The target was a putative quinol monooxygenase from Cyanophyceae.

Target sequence: MTVPTMHVVARIVAQAGCEEALRSALLALVEQTRQEPGCIRYDLFQNPADSTEFVTMEEWQDEAAIATHLAGEAVQSALAKCAPLLAKSPEIISYVKISA

Starting antibody Fv, with heavy (HC) and light (LC) chains each numbered sequentially: VH: DVQLQESGPSLVKPSQTLSLTCSVTGDSSGSDLWSWIRKFPGNRLEYMGFVLFNGFTYYNPSLKSRISITRDTSKNQYYLDLNSVTTEDTATYYCANDNGEYWGQGTLVTVSA VL: DIVLTQSPATLSVTPGNSVSLSCRASQSISSLLHWYQQKSHESPRLLIKYASTLMSGIPSRFSGSGSGTDFTLSINSVETEDFGMYFCQQLYDPPFTFGGGTKLEIK

Backbone model:
């Protein structure tokens, strides 16, 4: 049996008026993250009914790849840049896919 | 409303550690980022760094080897430590919330032998 | 570090007249700029967030405009309580630097 890949959902909410700045910073993070070893998928979504809300839907080869990503300079720099633009701390939850 | 109050010593000797506390009272539910800023003689403001409620910190590279910002969320307090101070660290120190809407009253710290 | 250059350094005005204060960034900062007022022996007070959003409780004679690199704080019909220091702060890239300030004083 193969070890299932790991999935991450991150919910990131901008302060009102900061949507475009946050969007730009997150798109830059997507570009860098897709080049990381172990990153299978890294997609950014924006809620059409609430432009302040963004979600990443991510797939990683294993937990070690996620840990390396979260400790990496790209995430740390993005968070330092984005922190004043956020309405609240990012909500990051890891999942294992249980359907086929 | 949110109230912020800086506390700590007003006089620190060179080479010592400057330690300040920011106490937050009132409804802080809309704020997740807490900053330290200082104002030098001559009206120059310097952004020192921040801590998020979840513990993430950012430090100005000009201070990185000397600064530490921590928090105790159960006490709603945020702390600044600045190591190895010199007379050039003499300033009024402020804490502020993430949108800059609330600032403490500031505390003057003099570094002198 | 992003440098914010405020001009003029000192602005003398007769109460009742209107003024504009300039803040210029060394690179584009989108609209991520705050304006503060600081009177003697007081903490900074946030007037305008994100270039143009007036904070609650700030008189409507204050307004902000600009994006990119050039930003303006305008005070329509200056009142005696408005004299003091004004600072801009960018929130585009850390460290979130401040301008050198403009002193608004009575002519």
């Amino acid at each position: 049996m193969t070890v299932p890949t790991m999935h991450v959902v991150a919910r990131i909410v901008a302060q009102a008026g900061c949507e475009e700045a946050l969007r730009s910073a997150l798109l830059a993070l997507v570009e860098q993250t897709r080049q990381e070893p172990g990153c299978i998928r890294y997609d950014l979504f924006q809620n059409p009914a609430d432009s302040t809300e963004f979600v990443t839907m991510e797939e990683w080869q294993d937990e070690a790849a996620i840990a390396t990503h979260l400790a990496g300079e790209a995430v740390q720099s993005a968070l330092a840049k984005c922190a004043p633009l956020l309405a609240k701390s990012p909500e990051i939850i890891s999942y294992v896919k249980i359907s086929a | 409303d949110v109230q912020l109050q800086e506390s700590g010593p007003s006089l620190v000797k060179p080479s010592q550690t400057l330690s300040l506390t920011c106490s937050v009272t009132g409804d802080s539910s809309g704020s997740d980022l807490w900053s330290w800023i200082r104002k030098f003689p001559g009206n120059r403001l310097e952004y020192m760094g921040f801590v998020l409620f979840n513990g993430f910190t950012y430090y100005n590279p000009s201070l990185k080897s000397r600064i530490s910002i921590t928090r105790d969320t159960s006490k709603n307090q945020y702390y600044l430590d600045l190591n190895s101070v010199t007379t050039e660290d003499t300033a009024t120190y402020y804490c502020a919330n993430d949108n800059g809407e609330y600032w403490g009253q500031g505390t003057l710290v003099t570094v002198s032998a | 570090d992003i440098v914010l250059t405020q001009s003029p350094a000192t602005l003398s005005v007769t109460p009742g007249n209107s003024v504009s204060l300039s803040c210029r960034a060394s690179q584009s900062i989108s609209s991520l700029l705050h304006w503060y007022q600081q009177k003697s022996h007081e903490s900074p007070r946030l007037l305008i967030k994100y270039a143009s959003t007036l904070m609650s409780g700030i008189p409507s004679r204050f307004s902000g405009s600009g994006s990119g690199t050039d930003f303006t704080l305008s005070i329509n019909s200056v009142e005696t309580e408005d004299f003091g220091m004004y600072f801009c702060q960018q929130l585009y890239d850390p460290p979130f630097t401040f301008g050198g300030g403009t002193k608004l004083e009575i002519k």

All structures and effects described here are computed predictions, plausible but untested by experiment.

The HC Leu52→Arg/Tyr58→Ile design had a far lower predicted affinity than its parent, the best design so far and here the starting Fv. These CDR-H2 residues had rested against target Ala83 and Ala80, helical alanines that offer a charge no partner. No reliable pose emerged, and the parent was kept.

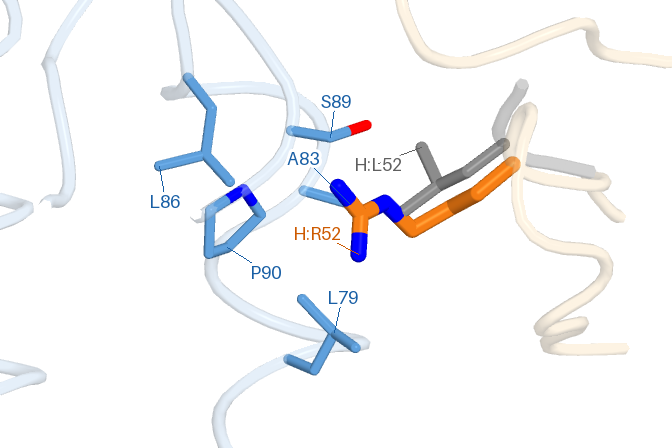
HC Leu52→Arg, overlaid on the parent's pose near target Leu79, Ala83 and Pro90, with the old side chain gray, the new orange and target residues blue. These views use one predicted model apiece and draw its polar contacts as dashes; a bond that most other predictions lack is treated as absent in the text.

With HC Tyr58→Ser/LC Phe96→Leu, predicted binding went down. The smaller side chains still reached target Ala80 and Pro84, respectively, but LC Leu91 lost Pro84. Removing both rings probably loosened the fit around the helix.

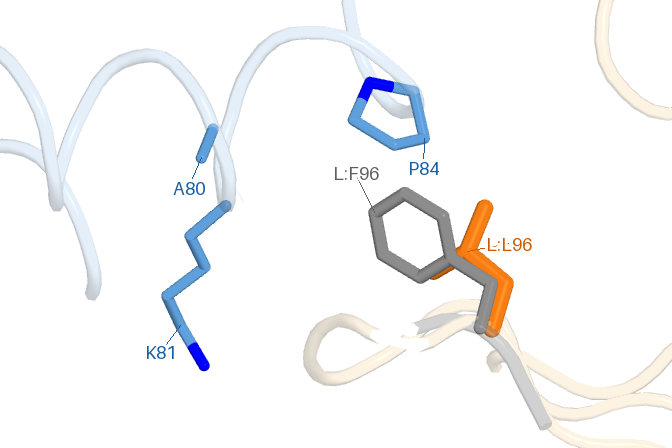
LC Phe96→Leu beside target Ala80, Lys81 and Pro84.

With HC Phe56→Tyr/LC Tyr50→Ser in place, the target was predicted to be engaged less well. HC Tyr56 traded target Ala80 for Gln76, hydrogen-bonding to its backbone. In CDR-L2, serine gave up the tyrosine's hydrogen bonds to target Gln15 and the Pro84 backbone and only grazed Cys18, a loss that may have outweighed the gains.

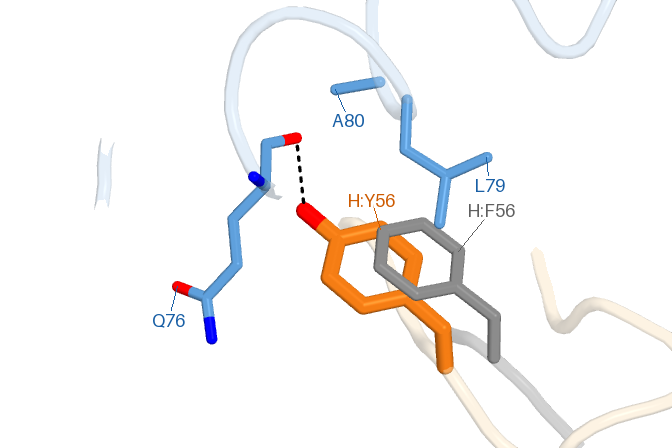
HC Phe56→Tyr beside target Gln76, Leu79 and Ala80.

The computed effect of HC Tyr58→Met/LC Tyr92→Arg on affinity was strongly detrimental, leaving no dependable pose. LC Tyr92 in CDR-L3 had bonded to target Lys81 through its backbone. Arginine could have been repelled by that lysine, though the ring over target Ala80 was also gone.

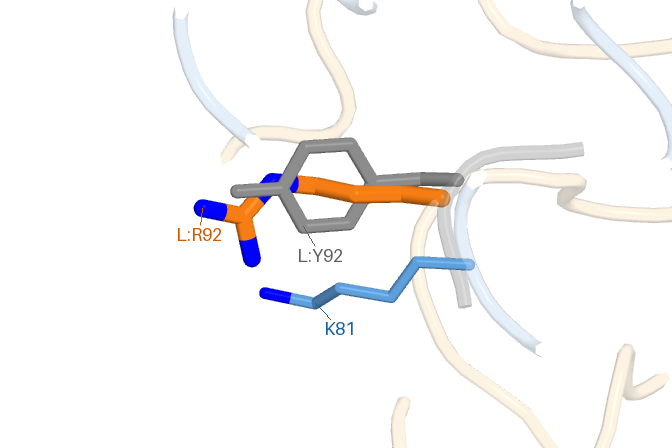
LC Tyr92→Arg beside target Lys81.

For HC Leu33→Glu/LC Tyr92→Leu, predicted affinity was far below the parent's, and the complex could not be modelled with confidence. HC Leu33 in CDR-H1 had covered target Ala83 and Pro84, where a carboxylate would probably shed water without compensation.

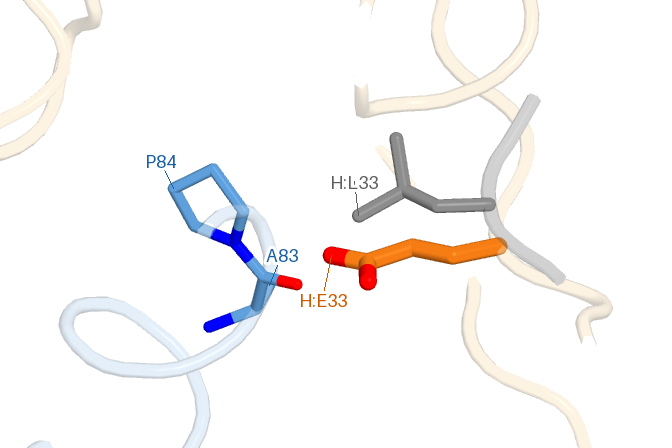
HC Leu33→Glu beside target Ala83 and Pro84.

On introducing HC Phe50→Trp/Leu52→Phe and LC Asp93→Ile/Pro94→Glu, predicted binding fell steeply. The mutations enlarged two residues facing target Ala83, removed the salt bridge from LC Asp93 to target Lys81, and put a charge where proline had met target Ala80 and Lys81. Without a credible pose, their shares could not be separated.

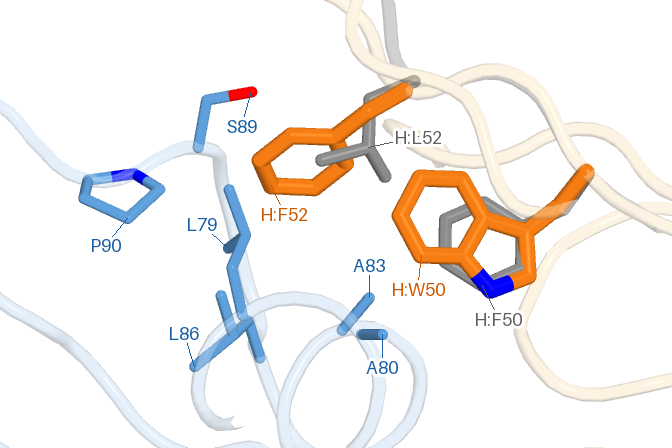
HC Leu52→Phe/Phe50→Trp, overlaid on the parent's pose near target Leu79, Ala80, Ala83 and Pro90.

Carrying LC Pro94→Leu/Phe96→Tyr, the Fv was predicted to engage the target much less well. Both positions lie in CDR-L3, which had met target Ala80, Lys81 and Pro84. Each gained bulk, but no trustworthy pose showed whether that mattered.

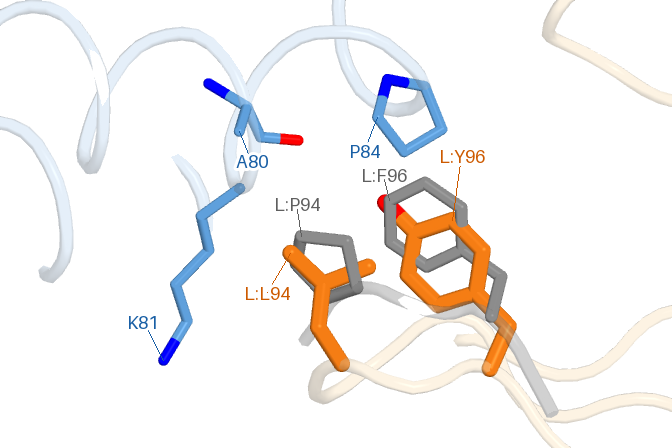
LC Pro94→Leu/Phe96→Tyr beside target Ala80, Lys81 and Pro84.

The expected effect of HC Ser31→Asn/LC Tyr50→Phe on affinity was beneficial, and this design became the parent. LC Phe50 gave up the tyrosine's hydrogen bonds and lay against target Gln15, Cys18 and Leu85, while framework LC Lys49 bonded to Gln15 instead. The site apparently valued the ring more than its hydroxyl. Neither residue at HC 31 made a lasting contact.

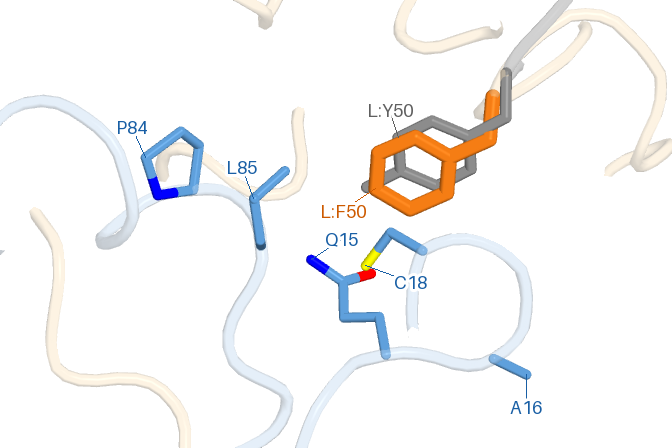
LC Tyr50→Phe beside target Gln15, Cys18, Pro84 and Leu85.

The design combining HC Phe56→His with LC Lys49→His/Phe50→Arg/Phe96→Leu had a much lower computed affinity and no reliable pose. It replaced the lysine bonded to target Gln15 and the phenyl rings at target Leu79, Leu85 and Pro84, probably sacrificing too much nonpolar contact.

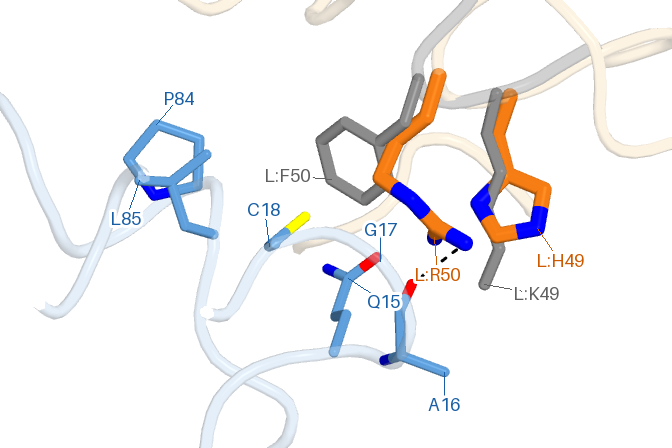
LC Lys49→His/Phe50→Arg beside target Gln15, Cys18 and Leu85.

Under HC Leu33→Ile/Leu52→Gly/Tyr58→Trp and LC Leu91→Phe, predicted binding declined. HC Ile33 kept target Ala83 but lost Pro84, and HC Gly52 had no side chain to reach Ala83. The larger HC Trp58 and LC Phe91 merely retained target Ala80 and Pro84, apparently without making up the deficit.

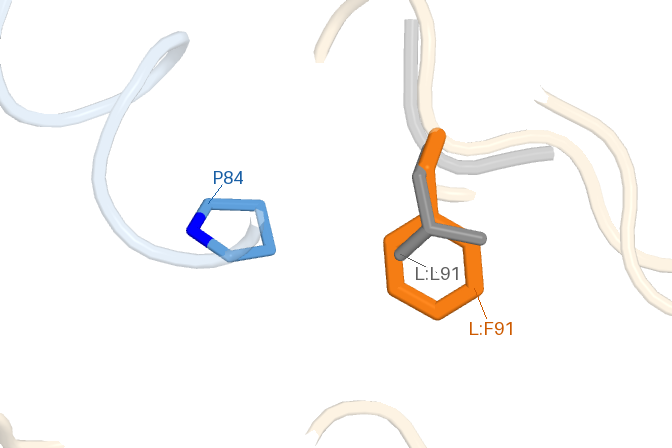
LC Leu91→Phe beside target Pro84.

With HC Gly30→Gln/Phe56→Tyr and LC Pro94→Leu/Phe96→Ile, modelled engagement was poorer than the parent's. The mutated positions kept their partners, but LC Leu91 lost target Pro84, and LC Tyr92 and Asp93 lost their bonds to target Lys81. This suggested a shift in CDR-L3.

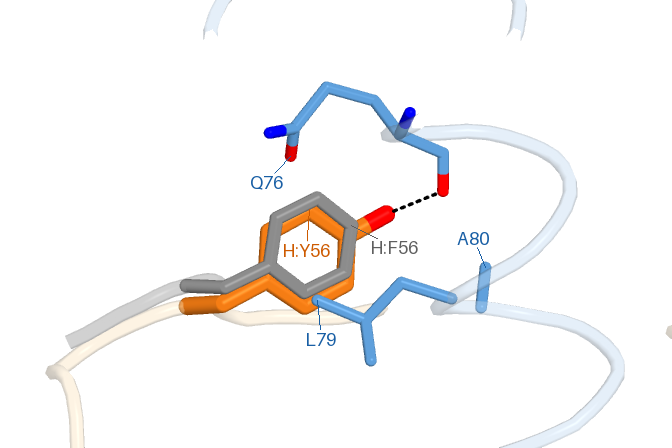
HC Phe56→Tyr beside target Gln76, Leu79 and Ala80.

The predicted effect of HC Leu52→Phe/Asn99→Pro/Gly100→Met and LC Phe96→Tyr was favorable, and all were carried forward. Where leucine had met only target Ala83, HC Phe52 also reached Leu79, Leu86, Ser89 and Pro90, a largely nonpolar patch suited to a broad ring. In CDR-H3, HC Pro99 exchanged a hydrogen bond to target Gln15 for contact with Pro84, while HC Met100 made no stable contact. LC Tyr96 kept target Pro84 and bonded to the Ala80 backbone. HC Phe52 and LC Tyr96 had each appeared in a poorer design, so their value seemed to depend on the accompanying mutations.

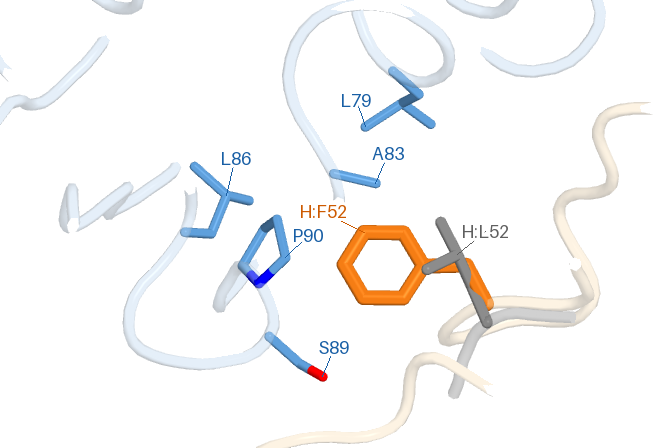
HC Leu52→Phe among target Leu79, Ala83, Leu86, Ser89 and Pro90.

For HC Leu33→Tyr/Phe50→Tyr/Phe56→Ser with LC Phe50→Trp, predicted affinity was far lower than the new parent's. HC Tyr33 kept its partners, while HC Tyr50 and LC Trp50 added hydrogen bonds to the target's Ala80 backbone and Gln15. However, HC Ser56 lost target Leu70 and Val75 and scarcely reached Leu79, and HC Tyr58 left Ala80. The new bonds apparently could not replace that hydrophobic cover.

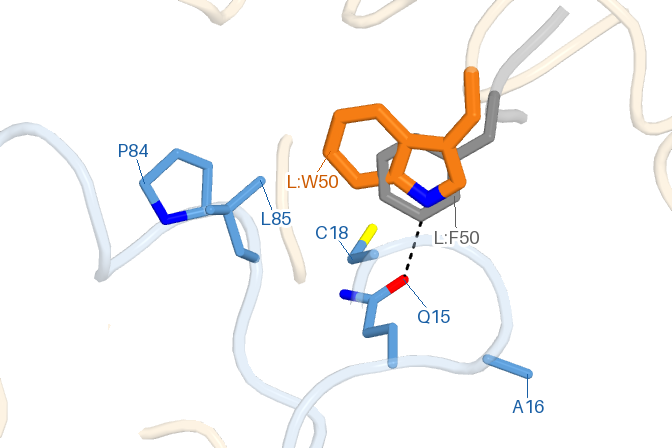
LC Phe50→Trp beside target Gln15, Cys18, Pro84 and Leu85.

After HC Asn31→Arg/Phe52→Gln and LC Leu32→Thr/Tyr92→Gln, computed binding dropped sharply. HC Gln52 only brushed the patch the ring had filled, and HC Arg31 found no steady partner. LC Thr32 nearly lost target Leu85, and the backbone bond from LC 92 to target Lys81 disappeared. Polar side chains seemed poor substitutes on the nonpolar surfaces.

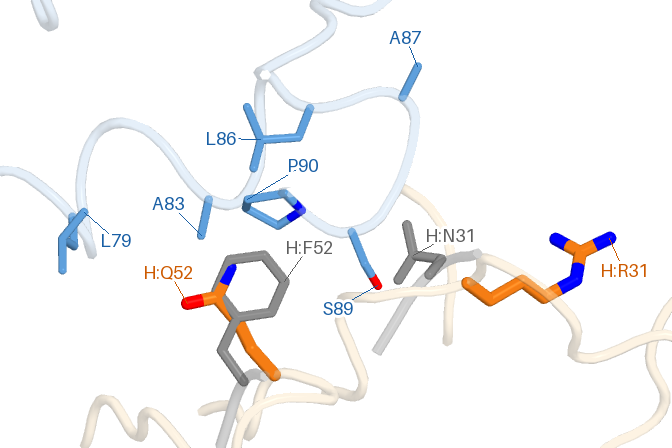
HC Asn31→Arg/Phe52→Gln near target Leu79, Ala83, Leu86 and Ser89.

With HC Asn54→Arg/LC Pro94→Ala, the target was predicted to be engaged better, making this design the parent. HC Arg54 came marginally into reach of target Leu70 and Ile92, and LC Ala94 kept the proline's contact with Ala80. HC Asp32 settled against target Ser89, but the Lys81 salt bridge and some nonpolar contacts were lost. The contacts did not readily explain the gain.

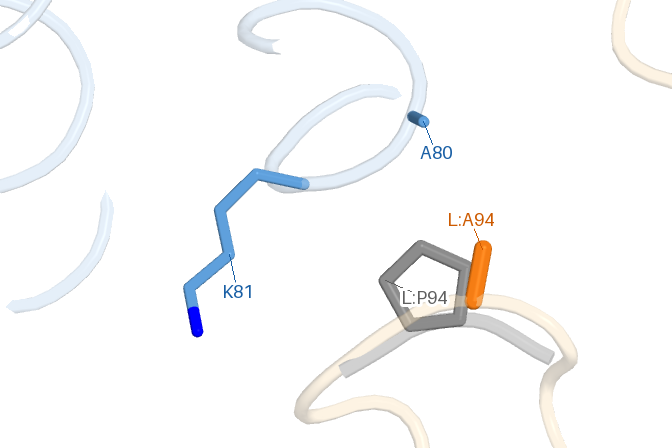
LC Pro94→Ala beside target Ala80 and Lys81.

The expected effect of HC Asn31→Gln/Leu33→Trp and LC Phe50→Asn/Asp93→Leu was detrimental. HC Gln31 preserved a hydrogen bond to the target's Leu86 backbone, and HC Trp33 still covered Ala83 and Pro84. LC Leu93 lost a faint contact with target Lys81. LC Asn50 bonded to target Gln15 but abandoned Cys18 and Leu85, plausibly the greater cost.

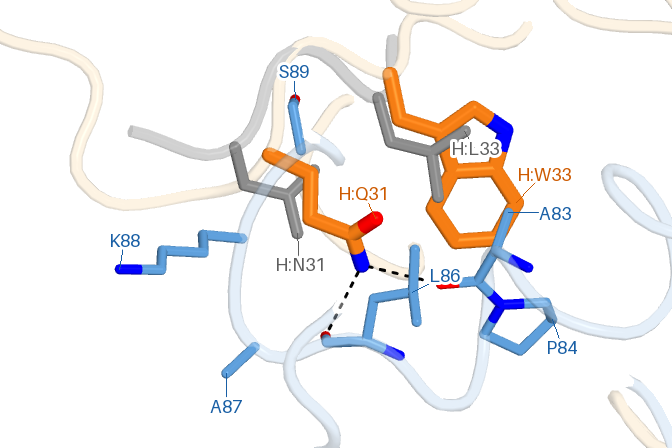
HC Asn31→Gln/Leu33→Trp near target Ala83, Pro84, Leu86 and Lys88.

The best design, predicted to bind far better than the starting Fv, thus carried HC Ser31→Asn/Leu52→Phe/Asn54→Arg/Asn99→Pro/Gly100→Met and LC Tyr50→Phe/Pro94→Ala/Phe96→Tyr.

Final sequence: VH: DVQLQESGPSLVKPSQTLSLTCSVTGDSSGNDLWSWIRKFPGNRLEYMGFVFFRGFTYYNPSLKSRISITRDTSKNQYYLDLNSVTTEDTATYYCANDPMEYWGQGTLVTVSA VL: DIVLTQSPATLSVTPGNSVSLSCRASQSISSLLHWYQQKSHESPRLLIKFASTLMSGIPSRFSGSGSGTDFTLSINSVETEDFGMYFCQQLYDAPYTFGGGTKLEIK

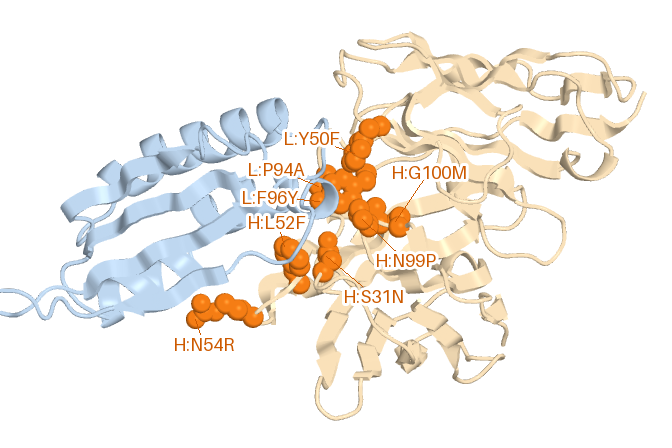
The final complex, with the target pale blue, the binder pale orange and side chains differing from the start as orange spheres.

Although mutations were only tested in groups, the predictions favored nonpolar cover of the target helix from Leu79 to Leu85 and its flanks. Phenylalanine suited HC 52 between the helix and Pro90, HC 53 by Ile92, HC 56 over Leu70, Val75 and Leu79, and LC 50 against Cys18 and Leu85. Target Ala80, Ala83 and Pro84 were enclosed by leucines at HC 33 and LC 91, rings at HC 50, HC 58 and LC 96, HC Pro99 and a small LC Ala94.

Favored hydrogen bonds ran from CDR-H1 to target Leu86 and Ser89, LC Lys49 to Gln15, LC Tyr96 to the Ala80 backbone, and the HC Thr57 and LC Tyr92 backbones to Gln76 and Lys81. The Lys81 salt bridge appeared dispensable. The predictions argued against placing charges on the nonpolar core, shrinking its aromatic side chains, or trading hydrophobic contact for an extra hydrogen bond.